Substitutions in an antibody against an archaeal toxin

The surface this antibody covers is made of helices and neighbouring strands, with hydrophobic side chains lying among charged ones. It belongs to the target, an archaeal cytotoxic translational repressor from a toxin-antitoxin stability system.

The target sequence is: MFSVSLHPDVVKFLDRLAEPDRKRCVDVLKKLKEDPFTPRSGVDIKKLKGEKRVMYRLRIGDYRFEYFVEGNSVYVVEAFKRSRGYRK

The starting antibody Fv is: VH: EVQLVESGAEVKKPGSSVKVSCKASGGPFDLLLYSWVRQAPGQGLEWMGRIDPSSGTTRYAQKFQGRVTITADESTSTAYMELSSLRSEDTAVYYCARLLALPELVVMDYWGQGTTVTVSS VL: QSALTQPASVSGSLGQSVTISCTGTSSDVGYLDYVSWYQQHPGKAPNLMIYDSNRFSGVSNRFSGSKSGNTASLTISGLQAEDEADYYCSSSGRNTPTVFGGGTKLTVL

A model of the two together, with the target as the first chain:
Amino acid sequence: MFSVSLHPDVVKFLDRLAEPDRKRCVDVLKKLKEDPFTPRSGVDIKKLKGEKRVMYRLRIGDYRFEYFVEGNSVYVVEAFKRSRGYRK
Amino acid sequence: EVQLVESGAEVKKPGSSVKVSCKASGGPFDLLLYSWVRQAPGQGLEWMGRIDPSSGTTRYAQKFQGRVTITADESTSTAYMELSSLRSEDTAVYYCARLLALPELVVMDYWGQGTTVTVSS
Amino acid sequence: QSALTQPASVSGSLGQSVTISCTGTSSDVGYLDYVSWYQQHPGKAPNLMIYDSNRFSGVSNRFSGSKSGNTASLTISGLQAEDEADYYCSSSGRNTPTVFGGGTKLTVL
């Protein structure tokens, strides 16, 4: 089973979310402890190509969490909300 | 907003036990670690142990091994510390603290208000 | 009993700078690999100020942390009355017990 470690910026991002969204993000992030590599139902993982270090992205609704794995540890280093892109 | 709210002050007799609660709100409880730190009157900070609430995994300071039990309840976002076989030197303020687990270190970013435990006969 | 040694007290005048030291007592356990600093006002819980030479969110740039050899230092510049507090260093590796220094009382003159 993997441990999940959050960068302070990611913790701050989660701290600022409304409780329903925070709980949803936390519940899905916890599933990385079982398997941080395999995309599966309710766990939307994408391996990011072209990176110097192997990176992954977990998608949770409009939210994105980027992480890498080292040993038995998952390091979540960036979090953001995807904008709708075409709103002015 | 992140808050850690501890249970109220306690007065205990020697030989008894005390259990202090720490309810977290406003943060990602299940993804963070929690520590207990105490401070006797006029003394410094003394780390007692920590827990990972999602796994129940604990680590205790050697001084408290065998007397301290730290638990957590994910459903209520609450951590607990129980100290048994109380002595007068266990009189202190007991703090819970939220930990950020960085790759190399852990740090305590938010602290509870402290729970005064007085052990007297 | 503390593996981290701090001076019991330091003092400085308004507007001056002070440095609080934190020295490890044994390199066998790696207590000074990563050091954090906490400020505690009387009757209040401690507050995180510095972790591994980084300022925690909202901490004034008058506070800085550094490390050289087996000694970490907290420097407070431009001393203000509200800086009068107790200061604790801490060493806490990912897989090791947390250790606090004995604490330093800062008096602002």

Residues are numbered sequentially along each chain, rather than by an antibody convention. Every structure here is modelled, and every verdict on binding is a prediction drawn from those models, not a measurement. Each design is compared with the reference, the best design up to that point.

At the start, heavy-chain CDR-H1 lies against the target's helices, while CDR-H3 reaches target Pro8, Val11 and Tyr75. Salt bridges tie the heavy chain to target Asp15, Lys30 and Lys33.

What happens if we change heavy-chain Gly27 to Asn? The substitution is predicted to be damaging. Both residues only graze target Asp15 and Arg22, and elsewhere heavy-chain Asp52 loses its salt bridge to target Lys33. Glycine may allow a loop shape that Asn adopts less easily.

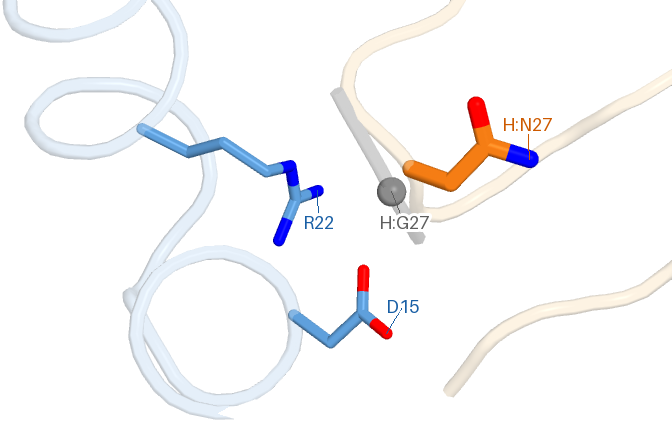
Heavy-chain Gly27 to Asn beside target Asp15 and Arg22, with the old residue gray, the new one orange and the target's residues blue. Dashes in these pictures mark polar contacts in a single prediction; a bond that most other predictions lack is treated as absent in the text.

How does heavy-chain Leu31 to Trp fare? It brings a large predicted loss. Leucine nestles among target Leu6, Val26, Leu29 and Lys30, whereas the Trp design cannot be placed reliably. The likely reason is that this hollow is too small for an indole ring.

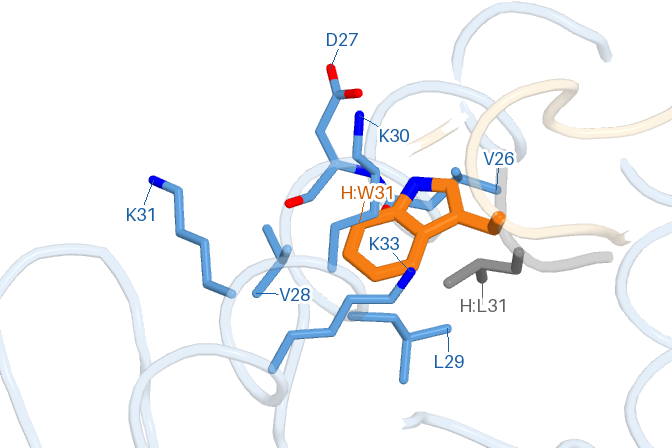
Heavy-chain Leu31 to Trp, laid onto the reference pose, with target residues including Val26, Leu29 and Lys30.

What about heavy-chain Ala101 to Ile together with Pro103 to Ile? The pair is predicted to be severely damaging. In the reference, the alanine brushes target Ser5 and Leu6, and the proline rests on target Tyr75. The new design has no trustworthy pose. Two beta-branched residues might distort CDR-H3, but neither can be blamed alone.

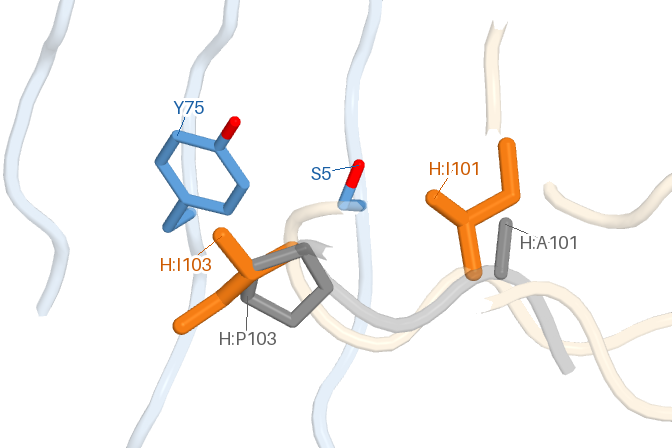
Heavy-chain Ala101 to Ile and Pro103 to Ile, with target Ser5 and Tyr75.

And if we change only heavy-chain Pro103 to Leu? This is predicted to be tolerated, with about the same result as the reference. Leucine takes over the contact with target Tyr75, which suggests the proline ring is dispensable. The substitution is not carried forward.

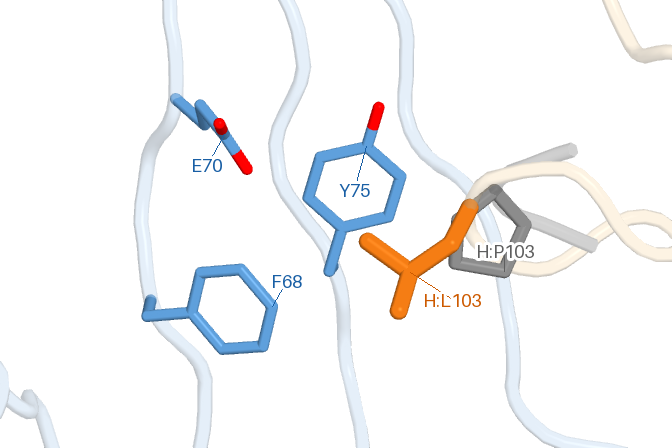
Heavy-chain Pro103 to Leu, with target Phe68, Glu70 and Tyr75.

What follows from heavy-chain Pro28 to Gly combined with Asp30 to Gln? The predicted loss is large. The proline lies against target Leu14 and the aspartate forms a salt bridge with target Lys30, but their replacements cannot be located with confidence. A looser backbone, lost packing or the missing charge could each contribute.

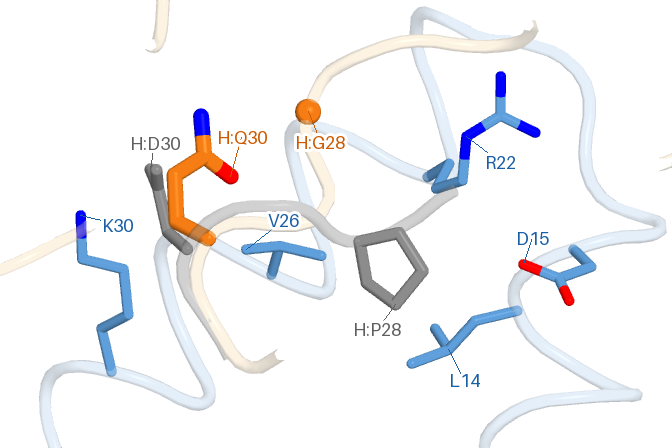
Heavy-chain Pro28 to Gly and Asp30 to Gln, with target residues including Leu14, Val26 and Lys30.

Suppose we change heavy-chain Pro28 to Ile? The result is a predicted gain, and this design becomes the reference. Isoleucine keeps the contact with target Leu14 and reaches target Arg22 and Val26, while its backbone hydrogen-bonds to target Asp15. Unlike proline, it has a backbone NH to donate. That bond and the wider packing probably outweigh the loss of the salt bridge between heavy-chain Asp52 and target Lys33.

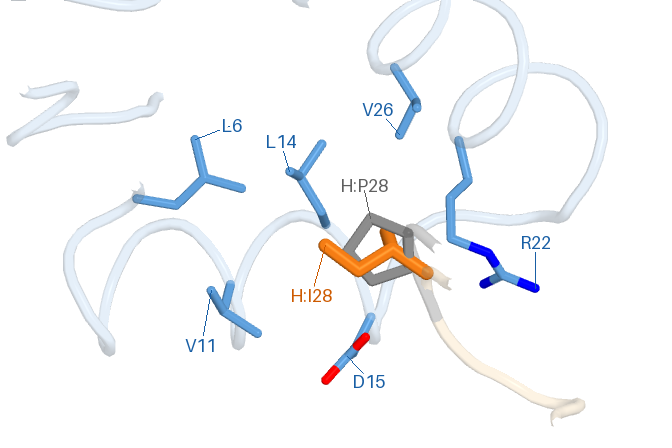
Heavy-chain Pro28 to Ile, with target residues including Leu14, Asp15, Arg22 and Val26.

What do heavy-chain Leu100 to Trp and Leu102 to Phe do together? They are predicted to be advantageous, and both join the reference. Tryptophan covers target Pro8 and Val11, as leucine does. At heavy-chain position 102, leucine meets only target Pro8, while phenylalanine spreads across target Ser5, Leu6, His7, Pro8, Tyr75 and Val77. This broader packing is a plausible explanation, although the design does not separate the two substitutions.

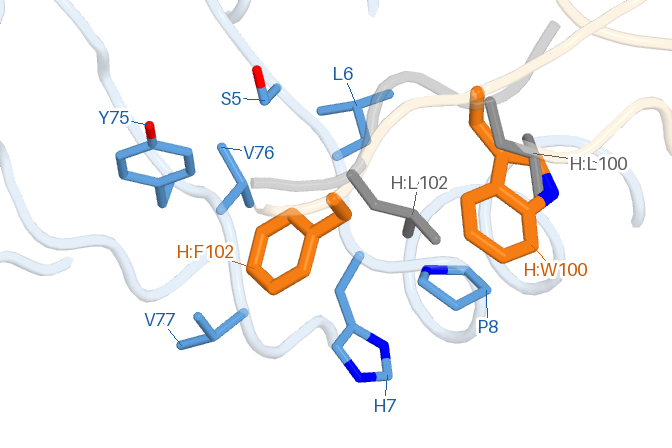
Heavy-chain Leu100 to Trp and Leu102 to Phe, with target Ser5 through Pro8 and Tyr75 through Val77.

Where does heavy-chain Asp109 to Ile lead? It leads to a large predicted loss. Aspartate only skims target Val11, and isoleucine adds packing against target Pro8. However, target Asp15 loses both its contact with heavy-chain Val2 and its hydrogen bond to the heavy-chain Ile28 backbone. The local contact seems to come at the expense of the fit elsewhere.

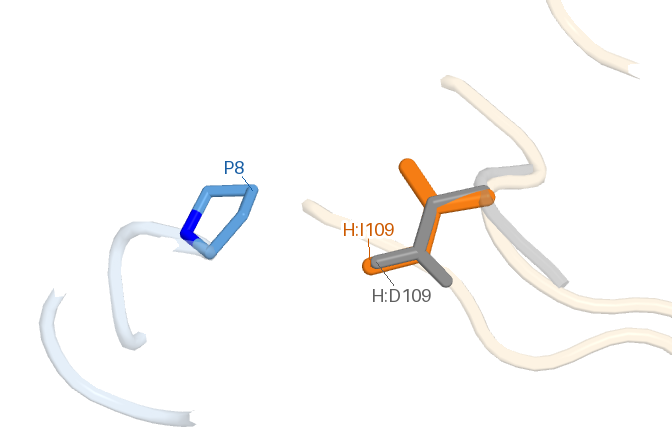
Heavy-chain Asp109 to Ile near target Pro8, with the reference laid onto the new pose.

How about heavy-chain Gly26 to Pro with Arg98 to Lys? This pair is predicted to be damaging. Heavy-chain position 26 stays at the fringe of the interface. Arginine's salt bridge to target Asp15 gives way to lysine packing on target Val11, the pose shifts, and heavy-chain Ile28 loses its backbone hydrogen bond. Disruption around target Asp15 may be the cost, though either substitution could cause it.

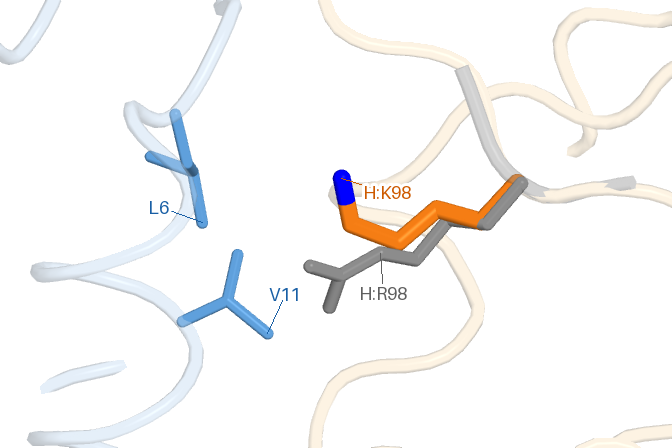
Heavy-chain Arg98 to Lys near target Leu6 and Val11, with the reference laid onto the new pose.

What should we expect from heavy-chain Pro53 to Leu? It is predicted to be advantageous and is carried into the reference. Proline has no stable contact, and leucine scarcely reaches target Lys33. Next door, heavy-chain Ser54 trades its hydrogen bond to target Lys33 for a backbone-mediated one and gains another to the backbone of target Val4. The heavy-chain Gly27 backbone also bonds to target Arg22, although some CDR-H1 packing is lost. The benefit looks indirect, perhaps from letting CDR-H2 resettle.

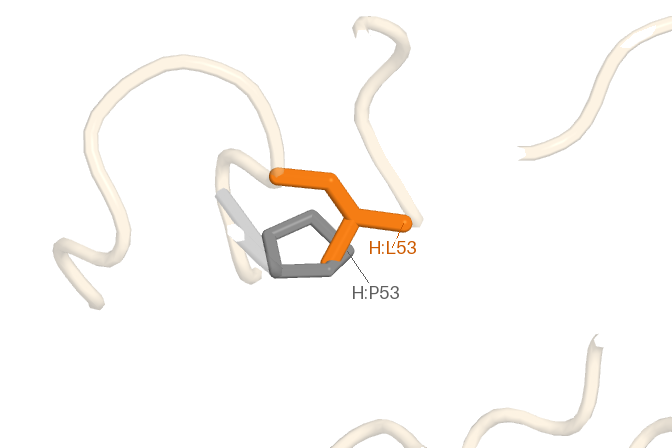
Heavy-chain Pro53 to Leu, with no target residue close enough to draw.

What does heavy-chain Asp109 to Tyr give? It gives a predicted loss. Tyrosine removes a negative charge that now sits near target Asp15, and it leans on target Pro8. Yet heavy-chain Trp100 lets go of target Val11, and heavy-chain Gly27 loses its bond to target Arg22. As with Ile, a bulkier, uncharged residue here appears to unsettle other contacts.

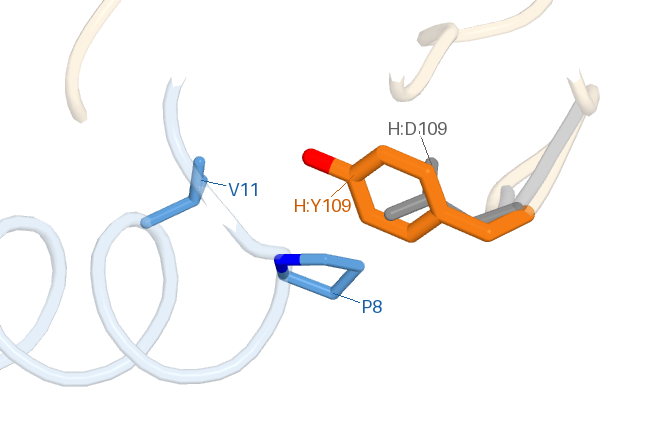
Heavy-chain Asp109 to Tyr near target Pro8 and Val11, with the reference laid onto the new pose.

What if we change heavy-chain Leu32 to Phe? The substitution is predicted to be strongly damaging. Either side chain contacts target Val11, but with phenylalanine present, heavy-chain Trp100 no longer does. The two rings may compete for space, though the contacts hardly explain so large an effect.

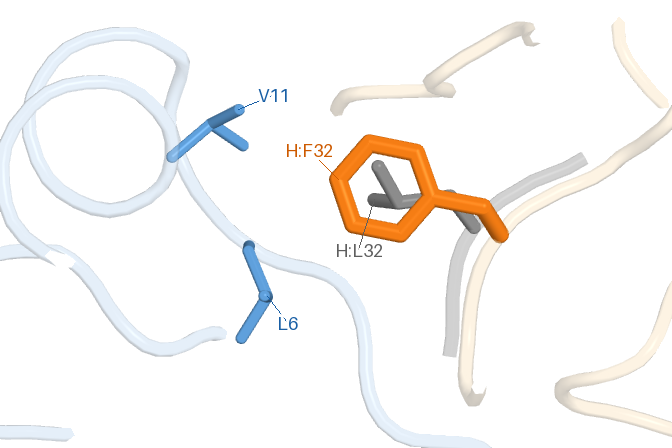
Heavy-chain Leu32 to Phe, with target Leu6 and Val11.

How does the interface respond to heavy-chain Ala101 to Leu? The prediction is essentially unchanged, and the reference keeps alanine. Both residues make only glancing contact with target Ser5 and Leu6, so the extra carbons apparently find nothing useful to cover.

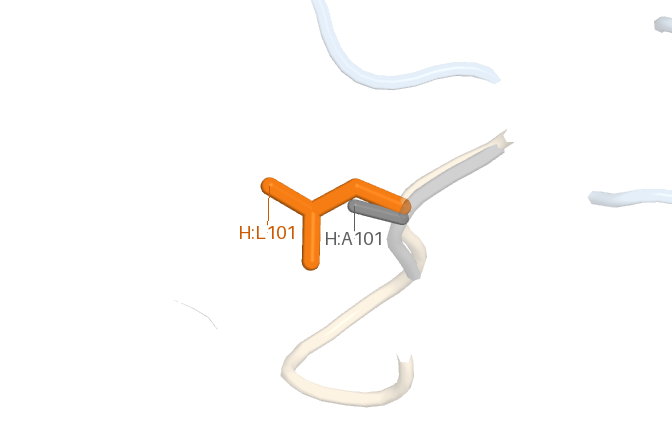
Heavy-chain Ala101 to Leu, with no target residue near enough to show.

What comes of heavy-chain Phe102 to Tyr? It is predicted to be tolerated, without a gain, so phenylalanine stays. Tyrosine covers the same target residues, Ser5 through Pro8 plus Tyr75 and Val77. The ring seems to do the work, with the hydroxyl making little difference.

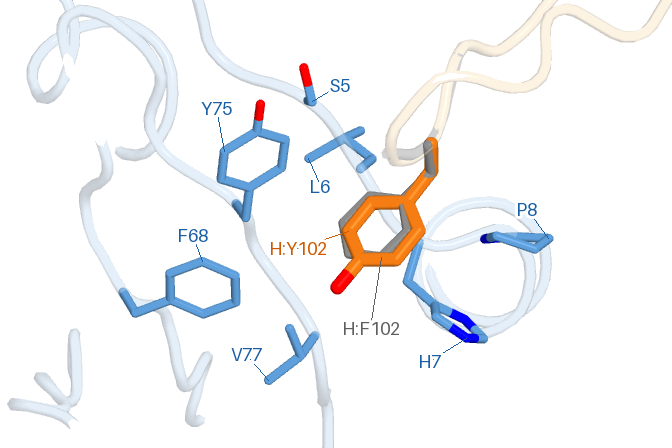
Heavy-chain Phe102 to Tyr, with target residues including His7, Pro8, Tyr75 and Val77.

What is the effect of heavy-chain Leu53 to Tyr? It is a predicted loss. Leucine's faint contact with target Lys33 disappears, and tyrosine finds no lasting partner. Heavy-chain Ser54 regains its earlier bond to target Lys33 but loses the one to target Val4, while heavy-chain Asp30 stops packing against target Lys30. The ring may push its neighbours out of position.

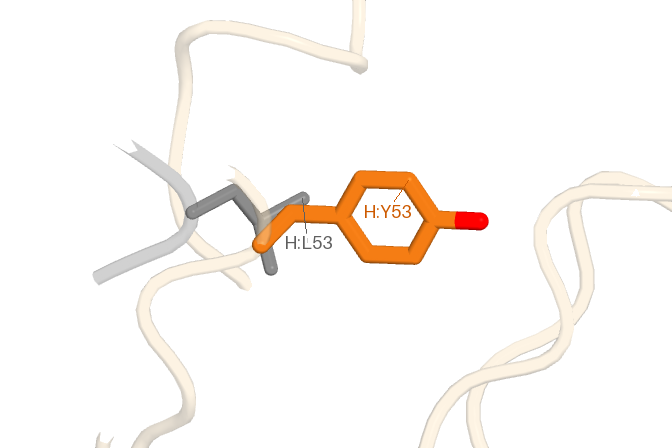
Heavy-chain Leu53 to Tyr, with no target residue within drawing range.

The best design overall carries heavy-chain Pro28 to Ile, Pro53 to Leu, Leu100 to Trp and Leu102 to Phe. It shows a large predicted gain over the start, and its interface is modelled with confidence.

Its sequence is: VH: EVQLVESGAEVKKPGSSVKVSCKASGGIFDLLLYSWVRQAPGQGLEWMGRIDLSSGTTRYAQKFQGRVTITADESTSTAYMELSSLRSEDTAVYYCARLWAFPELVVMDYWGQGTTVTVSS VL: QSALTQPASVSGSLGQSVTISCTGTSSDVGYLDYVSWYQQHPGKAPNLMIYDSNRFSGVSNRFSGSKSGNTASLTISGLQAEDEADYYCSSSGRNTPTVFGGGTKLTVL

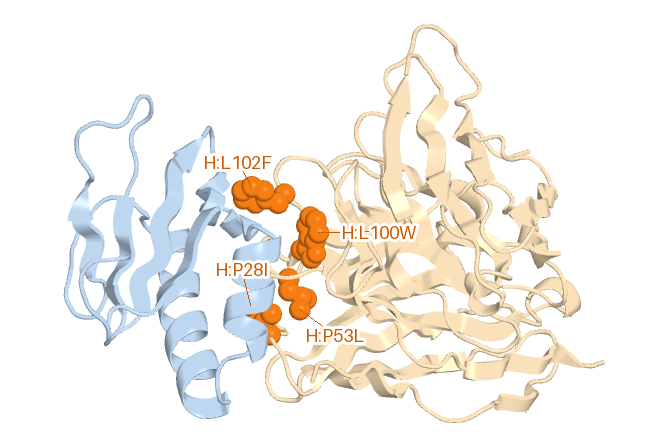
The whole final complex, with the target pale blue, the antibody pale orange and the side chains that differ from the start as orange spheres.

So what does this target want from a binder? Along its helices, the predictions favor medium-sized aliphatic side chains: heavy-chain Ile28 on target Leu14 and Val26, with its backbone free to bond to target Asp15, and leucines at heavy-chain positions 31 and 32. Around target Pro8 they favor aromatic rings, with heavy-chain Trp100 accompanied by Phe or Tyr at 102. At heavy-chain position 53 they prefer Leu to Pro or Tyr, apparently for the hydrogen bonds its neighbour can then make.

The favored designs also keep the salt bridges from heavy-chain Arg98 to target Asp15 and from heavy-chain Asp30 and Glu74 to target Lys30, plus a hydrogen bond from light-chain Arg94 to target Ser5, though none is tested alone. The predictions argue against Trp at heavy-chain position 31, Phe at 32, Asn at 27, and Ile or Tyr at 109. Added bulk is favored only where it appears to fit with the contacts around it.